# Side-chain substitutions in an antibody Fv directed at a site-specific integrase

The target, a site-specific integrase from Gammaproteobacteria (possibly a single domain of it), poses a mixed chemical problem. A hydrophobic stretch at the end of a helix lies among charged and polar side chains, so a binder must cover nonpolar surface without stranding the polar groups around it. None of the antibodies described here has been made or assayed, and all structures and binding effects are predictions.

Target sequence: MAKFAKPAKQAASVMKSLQGTHIRSVGTVRNYEQRLVRITAYLQEHRLGSLREMTPARALEYLRHRAIIVGQKTLDMERQALQAMMQHVTHQLTPGQTLECWR

Starting Fv: VH: EVKLVESGPELKKPGETVKISCKASGFTFTDFNMNWVKQAPGKGLKWMGWIDGDTGEPTYADDFKGRFAFSLETSASTAYLQINNLKNEDTATYFCARISASEGGMAYWGQGTTLTVSS VL: DIVMTQAPATLSVTPGDRVSLSCRASQSIRTYVYWYQQKSHESPRLLLKYATTSVSGIPSRFSGSGSGSDFTLTINSVEPEDVGMYYCQNLYTFIQTFGGGTKLEIK

Modelled complex:
């Protein structure tokens, strides 16, 4: 099984790349990083690979499961962090594509 | 420490209404869904649905769409289960429960509220 | 709705026995299965998460296996305090479902 950097390091790497993509809100950057740490920990716990390798299908599965646990505000914040990463850093979403999570 | 404390036992007659409370502490109430679970005497656990702690929007299992209503009092960190037009089959213990973010299952349960509906 | 079927309904054992409790889902729920123990007059207690993973503080004699639609809870060496009801639960779908339960009792 491949070894991956700790969740905080992986999230920070993504956020550094995101800063270079014209995302403008500094407060949003900190919020996204916090959410990506949790998401990366999830990936490691379930042996699903690195944060940067996360696919849209895996992201929707994660969000669908989170929707059972957490309220809508928390879910929206996690969705927005994944959206930003996949649209602007890993380019797994095109500009017109959005992650949509059902409750 | 996460705690869920439910209201005390209820004795009711058919046709009446009951409102069961579940007071939460040890976590940010609005971050989580609160689940309700029914257990009739000698029977298994039956999921009734949940209420979104942030929006107050309920989701009901099919068997509980009707006489059952979930609500919140956010300022008191309290969730409510109301059962209208009580029937004898509503006799059960009612649990509130929250899924743990770290464990992913229902790690936190209220102590249960026993409801007896009899003529 | 996903139907969770547990077997046997009742399991009578001697302390020290190795026992297995079955849980079957009506369709694949991958590994989103959770196991609970409920002793008489108590609230349920979470034993296993994500089909196979022990929850902190749960005795090591409890283990889980399976994925997809067939799941098993194993108690390696039953102790007298293990008497009670055992439930599996689907957390794959928004409409959550419990199995009917298995009663574990001592002969």

Numbering runs sequentially along each chain and follows no antibody convention. Each mutant is built on the running best, initially the starting Fv, and compared with it.

## 1. Light-chain L91E

Light-chain L91, in CDR-L3, only grazes target H65 and I68. With glutamate here the mutant ranks better and becomes the running best. E91 hydrogen-bonds to H65, while light-chain Y32 loses its hydrogen bond to target Y42 and gains packing against target E61. The gain probably comes from giving the histidine a polar partner in place of a loosely fitting leucine.

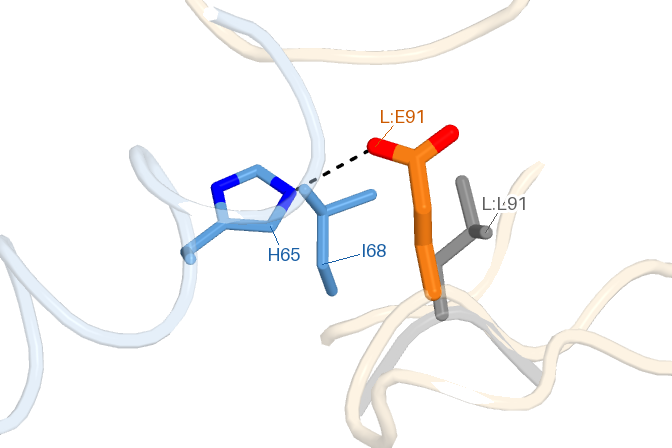
Light-chain L91E beside target H65 and I68, with the old side chain in gray, the new one in orange and target residues in blue. These views use one predicted model apiece and draw its polar contacts as dashes; a bond that most other predictions lack is treated as absent in the text.

## 2. Heavy-chain F32R + W50N

Both substitutions remove heavy-chain aromatics: F32 in CDR-H1 rests on target I69 and V70, and W50 in CDR-H2 on target I68. The mutant ranks far worse. R32 keeps V70 but loses I69 and brings a positive charge close to target R38, while N50 scarcely reaches target I68 and R103. Lost hydrophobic cover and charge repulsion are both plausible causes, and the two substitutions cannot be weighed separately.

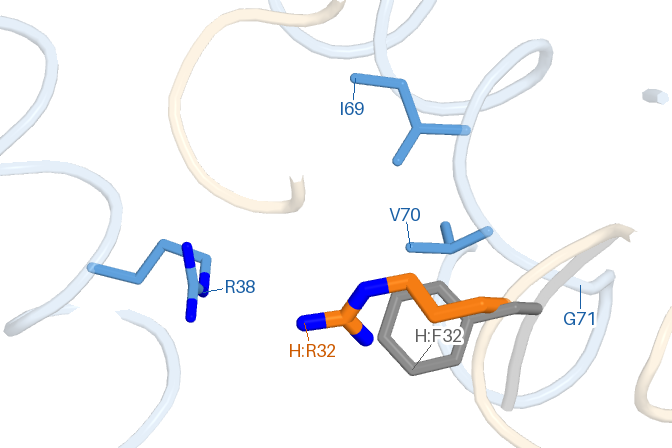
Heavy-chain F32R with target R38, I69, V70 and G71.

## 3. Heavy-chain F32Y

This substitution adds a hydroxyl to the heavy-chain ring that lies against target I69 and V70. The ranking is essentially unchanged, and F32 stays. Y32 packs on the same two residues, suggesting that the ring does the work and the hydroxyl is merely tolerated. In the light chain, Y92 loses a backbone hydrogen bond to target R64, and F94 its packing on target R103.

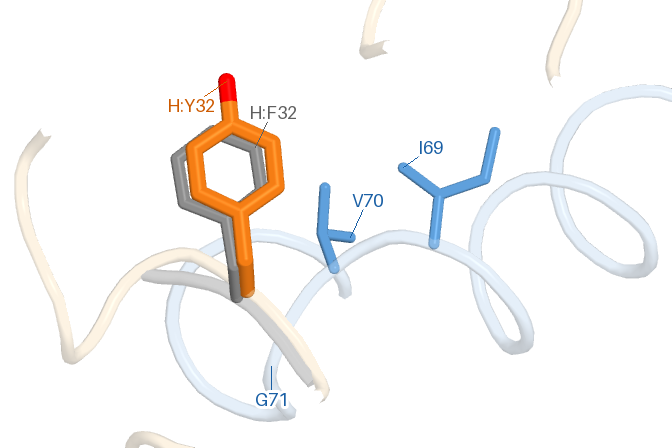
Heavy-chain F32Y with target I69, V70 and G71.

## 4. Light-chain T53R

Light-chain T53, in CDR-L2, makes only glancing contact with target E45. The arginine mutant ranks about level with the running best and is not kept. R53 lies against E45 and hydrogen-bonds to its backbone, but forms no salt bridge, and the light-chain Y92 bond to target R64 is lost. The new contacts may be too peripheral to matter.

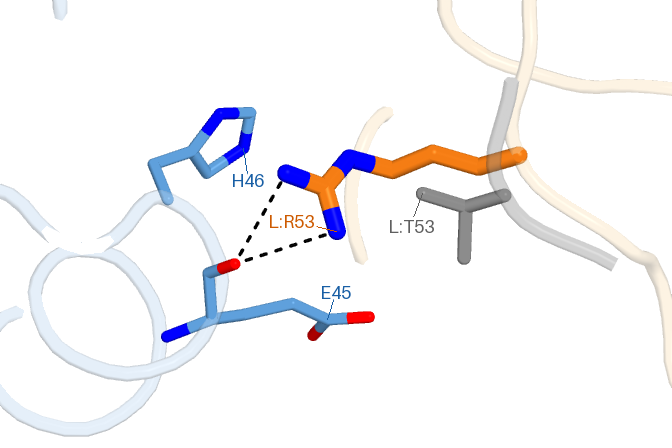
Light-chain T53R with target E45 and H46.

## 5. Heavy-chain F32Y + light-chain Y50F

Heavy-chain F32, on target I69 and V70, gains a hydroxyl, while light-chain Y50 in CDR-L2, on target H46, loses one. The pair ranks much the same, and neither is carried forward. Both rings keep their partners amid small shifts elsewhere. Since F32Y alone is also neutral, the light-chain Y50 hydroxyl appears dispensable.

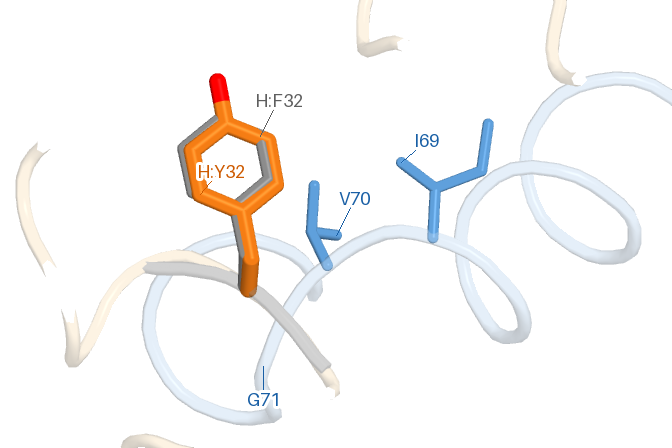
Heavy-chain F32Y with target I69, V70 and G71.

## 6. Light-chain Y50R + T53S

In CDR-L2, light-chain Y50 leans on target H46 and T53 brushes target E45. Replacing both leaves the rank about where it was, so the running best stands. R50 makes only slight contact with target Y42, H46 and E61, and S53 has no consistent partner. Light-chain Y32 stops packing on E61, but light-chain R30 is no longer close to the like charge of target R58. These changes may cancel, or the ring on H46 may simply contribute little.

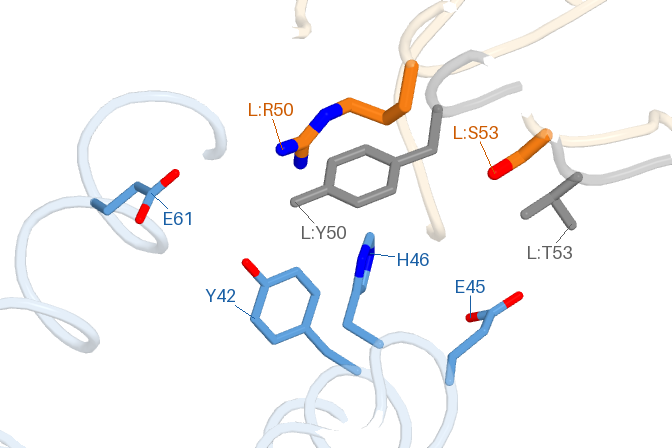
Light-chain Y50R + T53S with target Y42, E45, H46 and E61.

## 7. Heavy-chain F32T

A small, branched, polar side chain replaces the heavy-chain phenylalanine that spans target I69 and V70. This mutant ranks far worse. T32 reaches only I69, and neighboring heavy-chain N33 loses its own packing on that residue. A new hydrogen bond from light-chain Y34 to target H65 does not compensate. Threonine is probably too small to cover the hydrophobic patch.

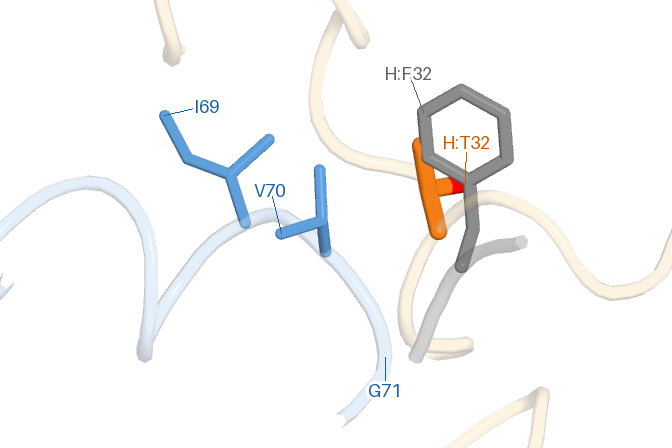
Heavy-chain F32T with target I69, V70 and G71.

## 8. Heavy-chain D54N

Heavy-chain D54, in CDR-H2, hydrogen-bonds to the backbone of target K73. Swapping its carboxylate for an amide makes no appreciable difference to the rank, and D54 is retained. N54 rests against K73 without the hydrogen bond, and light-chain F94 loses its packing on target R103. Neither the charge nor the bond at position 54 seems essential.

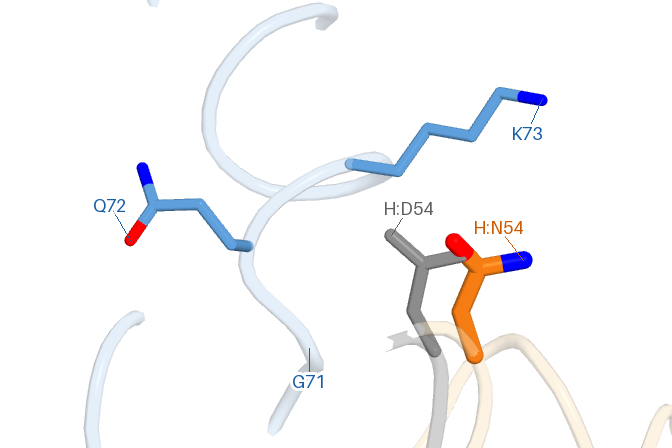
Heavy-chain D54N with target G71, Q72 and K73.

## 9. Heavy-chain E57K + A101D

Heavy-chain E57, in CDR-H2, has no consistent target contact, and A101, in CDR-H3, makes a backbone hydrogen bond to target R66. The double mutant ranks better, and both substitutions enter the running best. D101 forms salt bridges and backbone hydrogen bonds with target R38 and R66, whereas K57 only grazes target R103. Heavy-chain D54 also gains packing on target G71. A carboxylate engaging two arginines is the likelier explanation, although no mutant isolates it.

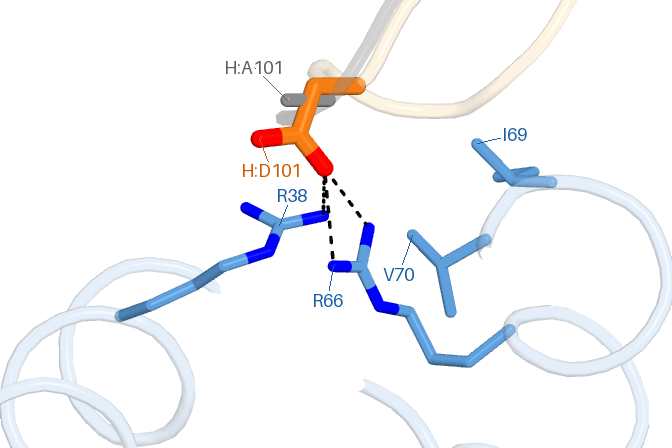
Heavy-chain A101D with target R38, R66, I69 and V70.

## 10. Heavy-chain I99L

Heavy-chain I99, in CDR-H3, packs against target I69 in the running best. Its isomer leucine ranks no differently to speak of and is not adopted. L99 touches both I68 and I69, while light-chain Y92 and Q96 gain packing on target R64 and I68, respectively. The extra contacts bring no evident benefit, and either aliphatic shape seems to serve.

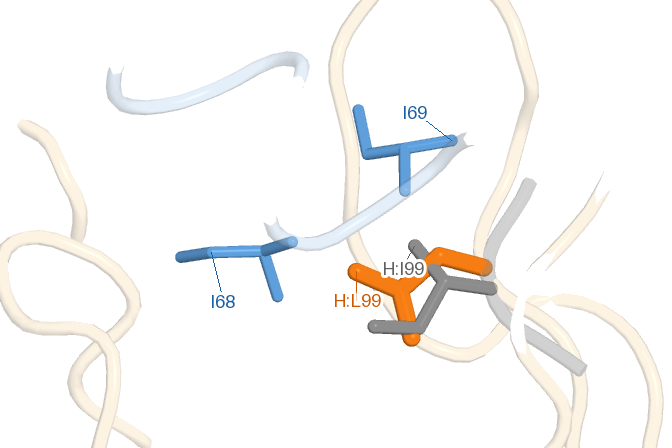
Heavy-chain I99L with target I68 and I69.

## 11. Heavy-chain E103G + light-chain T53R

Heavy-chain E103, in CDR-H3, lies against target E45 despite their like charges, and light-chain T53 now has no regular contact. The mutant ranks about the same, so both original residues remain. G103 removes the acidic pairing along with its packing and barely reaches target H65, while R53 sits near target R47. One repulsion may have been traded for another, although T53R alone is also neutral on an earlier background.

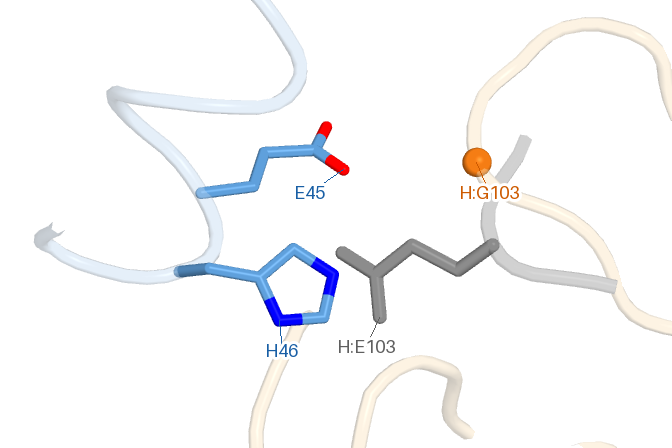
Heavy-chain E103G with target E45 and H46.

## 12. Heavy-chain N33L

Heavy-chain N33, in CDR-H1, hydrogen-bonds to the backbone of target A67, I68 and V70. It also packs on target I69 and shares a backbone-to-backbone hydrogen bond with it. The leucine mutant ranks better and takes over as the running best. L33 gives up the side-chain hydrogen bonds, keeps the backbone one, and packs on I68, I69 and V70. Heavy-chain I99 and light-chain E91 gain packing on I68, while light-chain F94 withdraws from A67 and I68. Burying this nonpolar stretch is apparently worth more than the amide's bonds, which must compete with water.

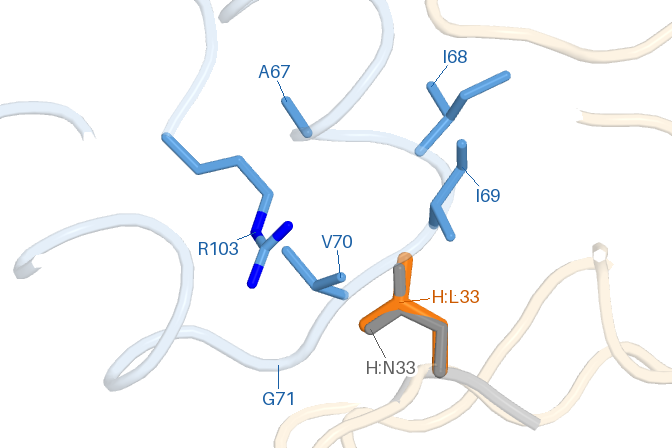
Heavy-chain N33L with target A67, I68, I69, V70, G71 and R103.

## 13. Heavy-chain F32L

Leucine offers a nonpolar but nonaromatic replacement for heavy-chain F32 on target I69 and V70. The mutant ranks worse. L32 still touches both residues, and the only contact lost is that of heavy-chain T55 with target Q72, so the contacts alone hardly explain the drop. Taken with the tyrosine and threonine mutants, the result suggests that this patch prefers a broad aromatic face.

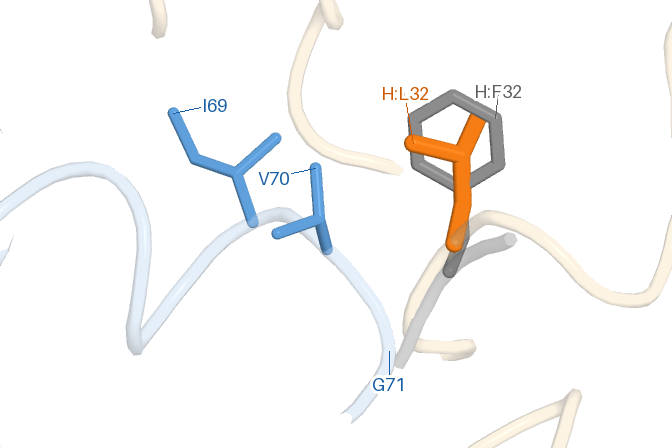
Heavy-chain F32L with target I69, V70 and G71.

## 14. Light-chain F94S

Light-chain F94, in CDR-L3, lies against W102 and R103 at the target's C-terminus. With serine in its place, the mutant ranks worse. S94 loses both contacts and just brushes target I68. Heavy-chain D52 also loses its salt bridge to R103, and heavy-chain T55 its packing on target Q72. The ring probably supplies packing of its own and helps position R103 for that salt bridge.

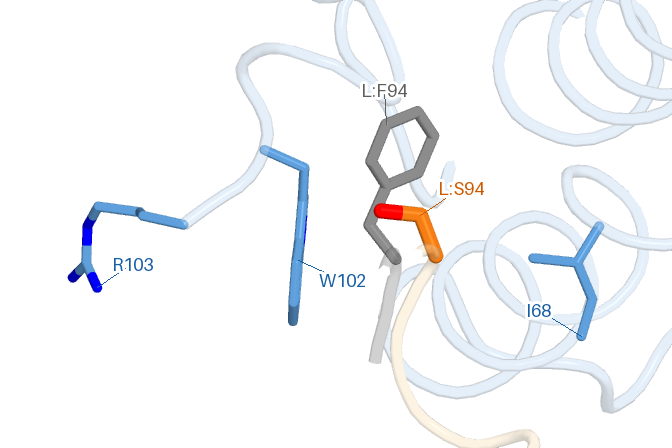
Light-chain F94S with target I68, W102 and R103.

## 15. Light-chain Y32R

Light-chain Y32, in CDR-L1, hydrogen-bonds to target E61 and packs on E61 and H65. Arginine here ranks worse. R32 forms no salt bridge with E61, instead hydrogen-bonding to target Y42 and H65 while packing on the latter. The light-chain E91 bond to H65 disappears, as do the heavy-chain D54 bond to target K73 and T55 packing on target Q72. Arginine may displace a useful histidine partner while abandoning E61.

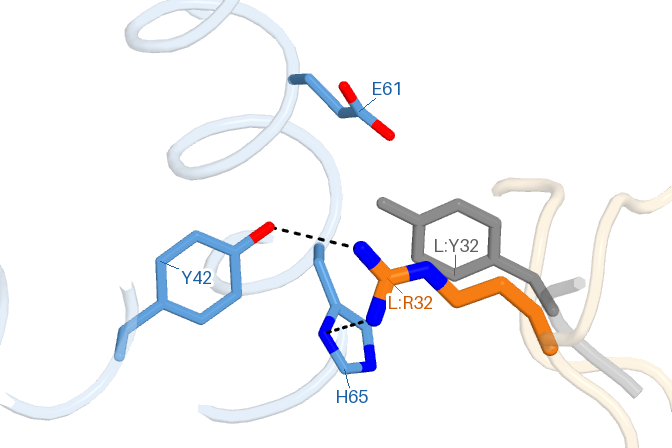
Light-chain Y32R with target Y42, E61 and H65.

## The best design

Mutant 12 is the best overall and ranks far better than the starting Fv, with a confidently predicted interface. It carries heavy-chain N33L + E57K + A101D and light-chain L91E.

Final Fv: VH: EVKLVESGPELKKPGETVKISCKASGFTFTDFLMNWVKQAPGKGLKWMGWIDGDTGKPTYADDFKGRFAFSLETSASTAYLQINNLKNEDTATYFCARISDSEGGMAYWGQGTTLTVSS VL: DIVMTQAPATLSVTPGDRVSLSCRASQSIRTYVYWYQQKSHESPRLLLKYATTSVSGIPSRFSGSGSGSDFTLTINSVEPEDVGMYYCQNEYTFIQTFGGGTKLEIK

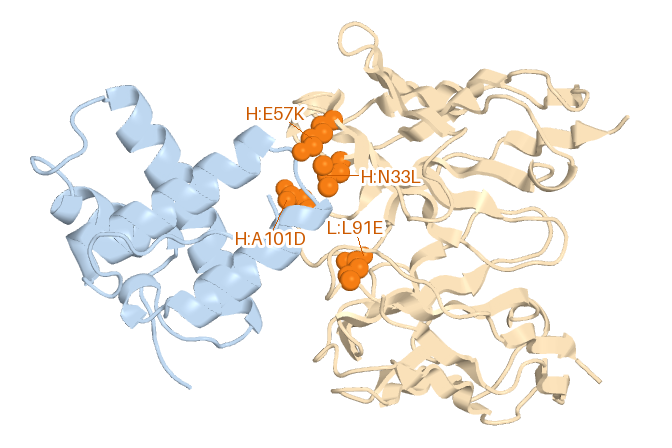
The final complex, with the target in pale blue, the Fv in pale orange and side chains that differ from the start as orange spheres.

## What the predictions favor at this site

The predictions favor nonpolar cover over target I68, I69 and V70: an aromatic ring at heavy-chain 32, leucine at 33, and isoleucine or leucine at 99. Heavy-chain W50 adds to this cover, though it is never varied alone. Light-chain 94 is best left as a ring against target W102 and R103.

Around this core, the favored designs place carboxylates at light-chain 91, facing target H65, and probably at heavy-chain 101, facing target R38 and R66. They keep tyrosine at light-chain 32 against target E61 and H65. The substitutions tried at light-chain 50 and 53 and heavy-chain 54 and 103 have little predicted effect.

The changes to avoid are smaller, nonaromatic side chains at heavy-chain 32 or light-chain 94, arginine at light-chain 32 and, less certainly, a positive charge near target R38.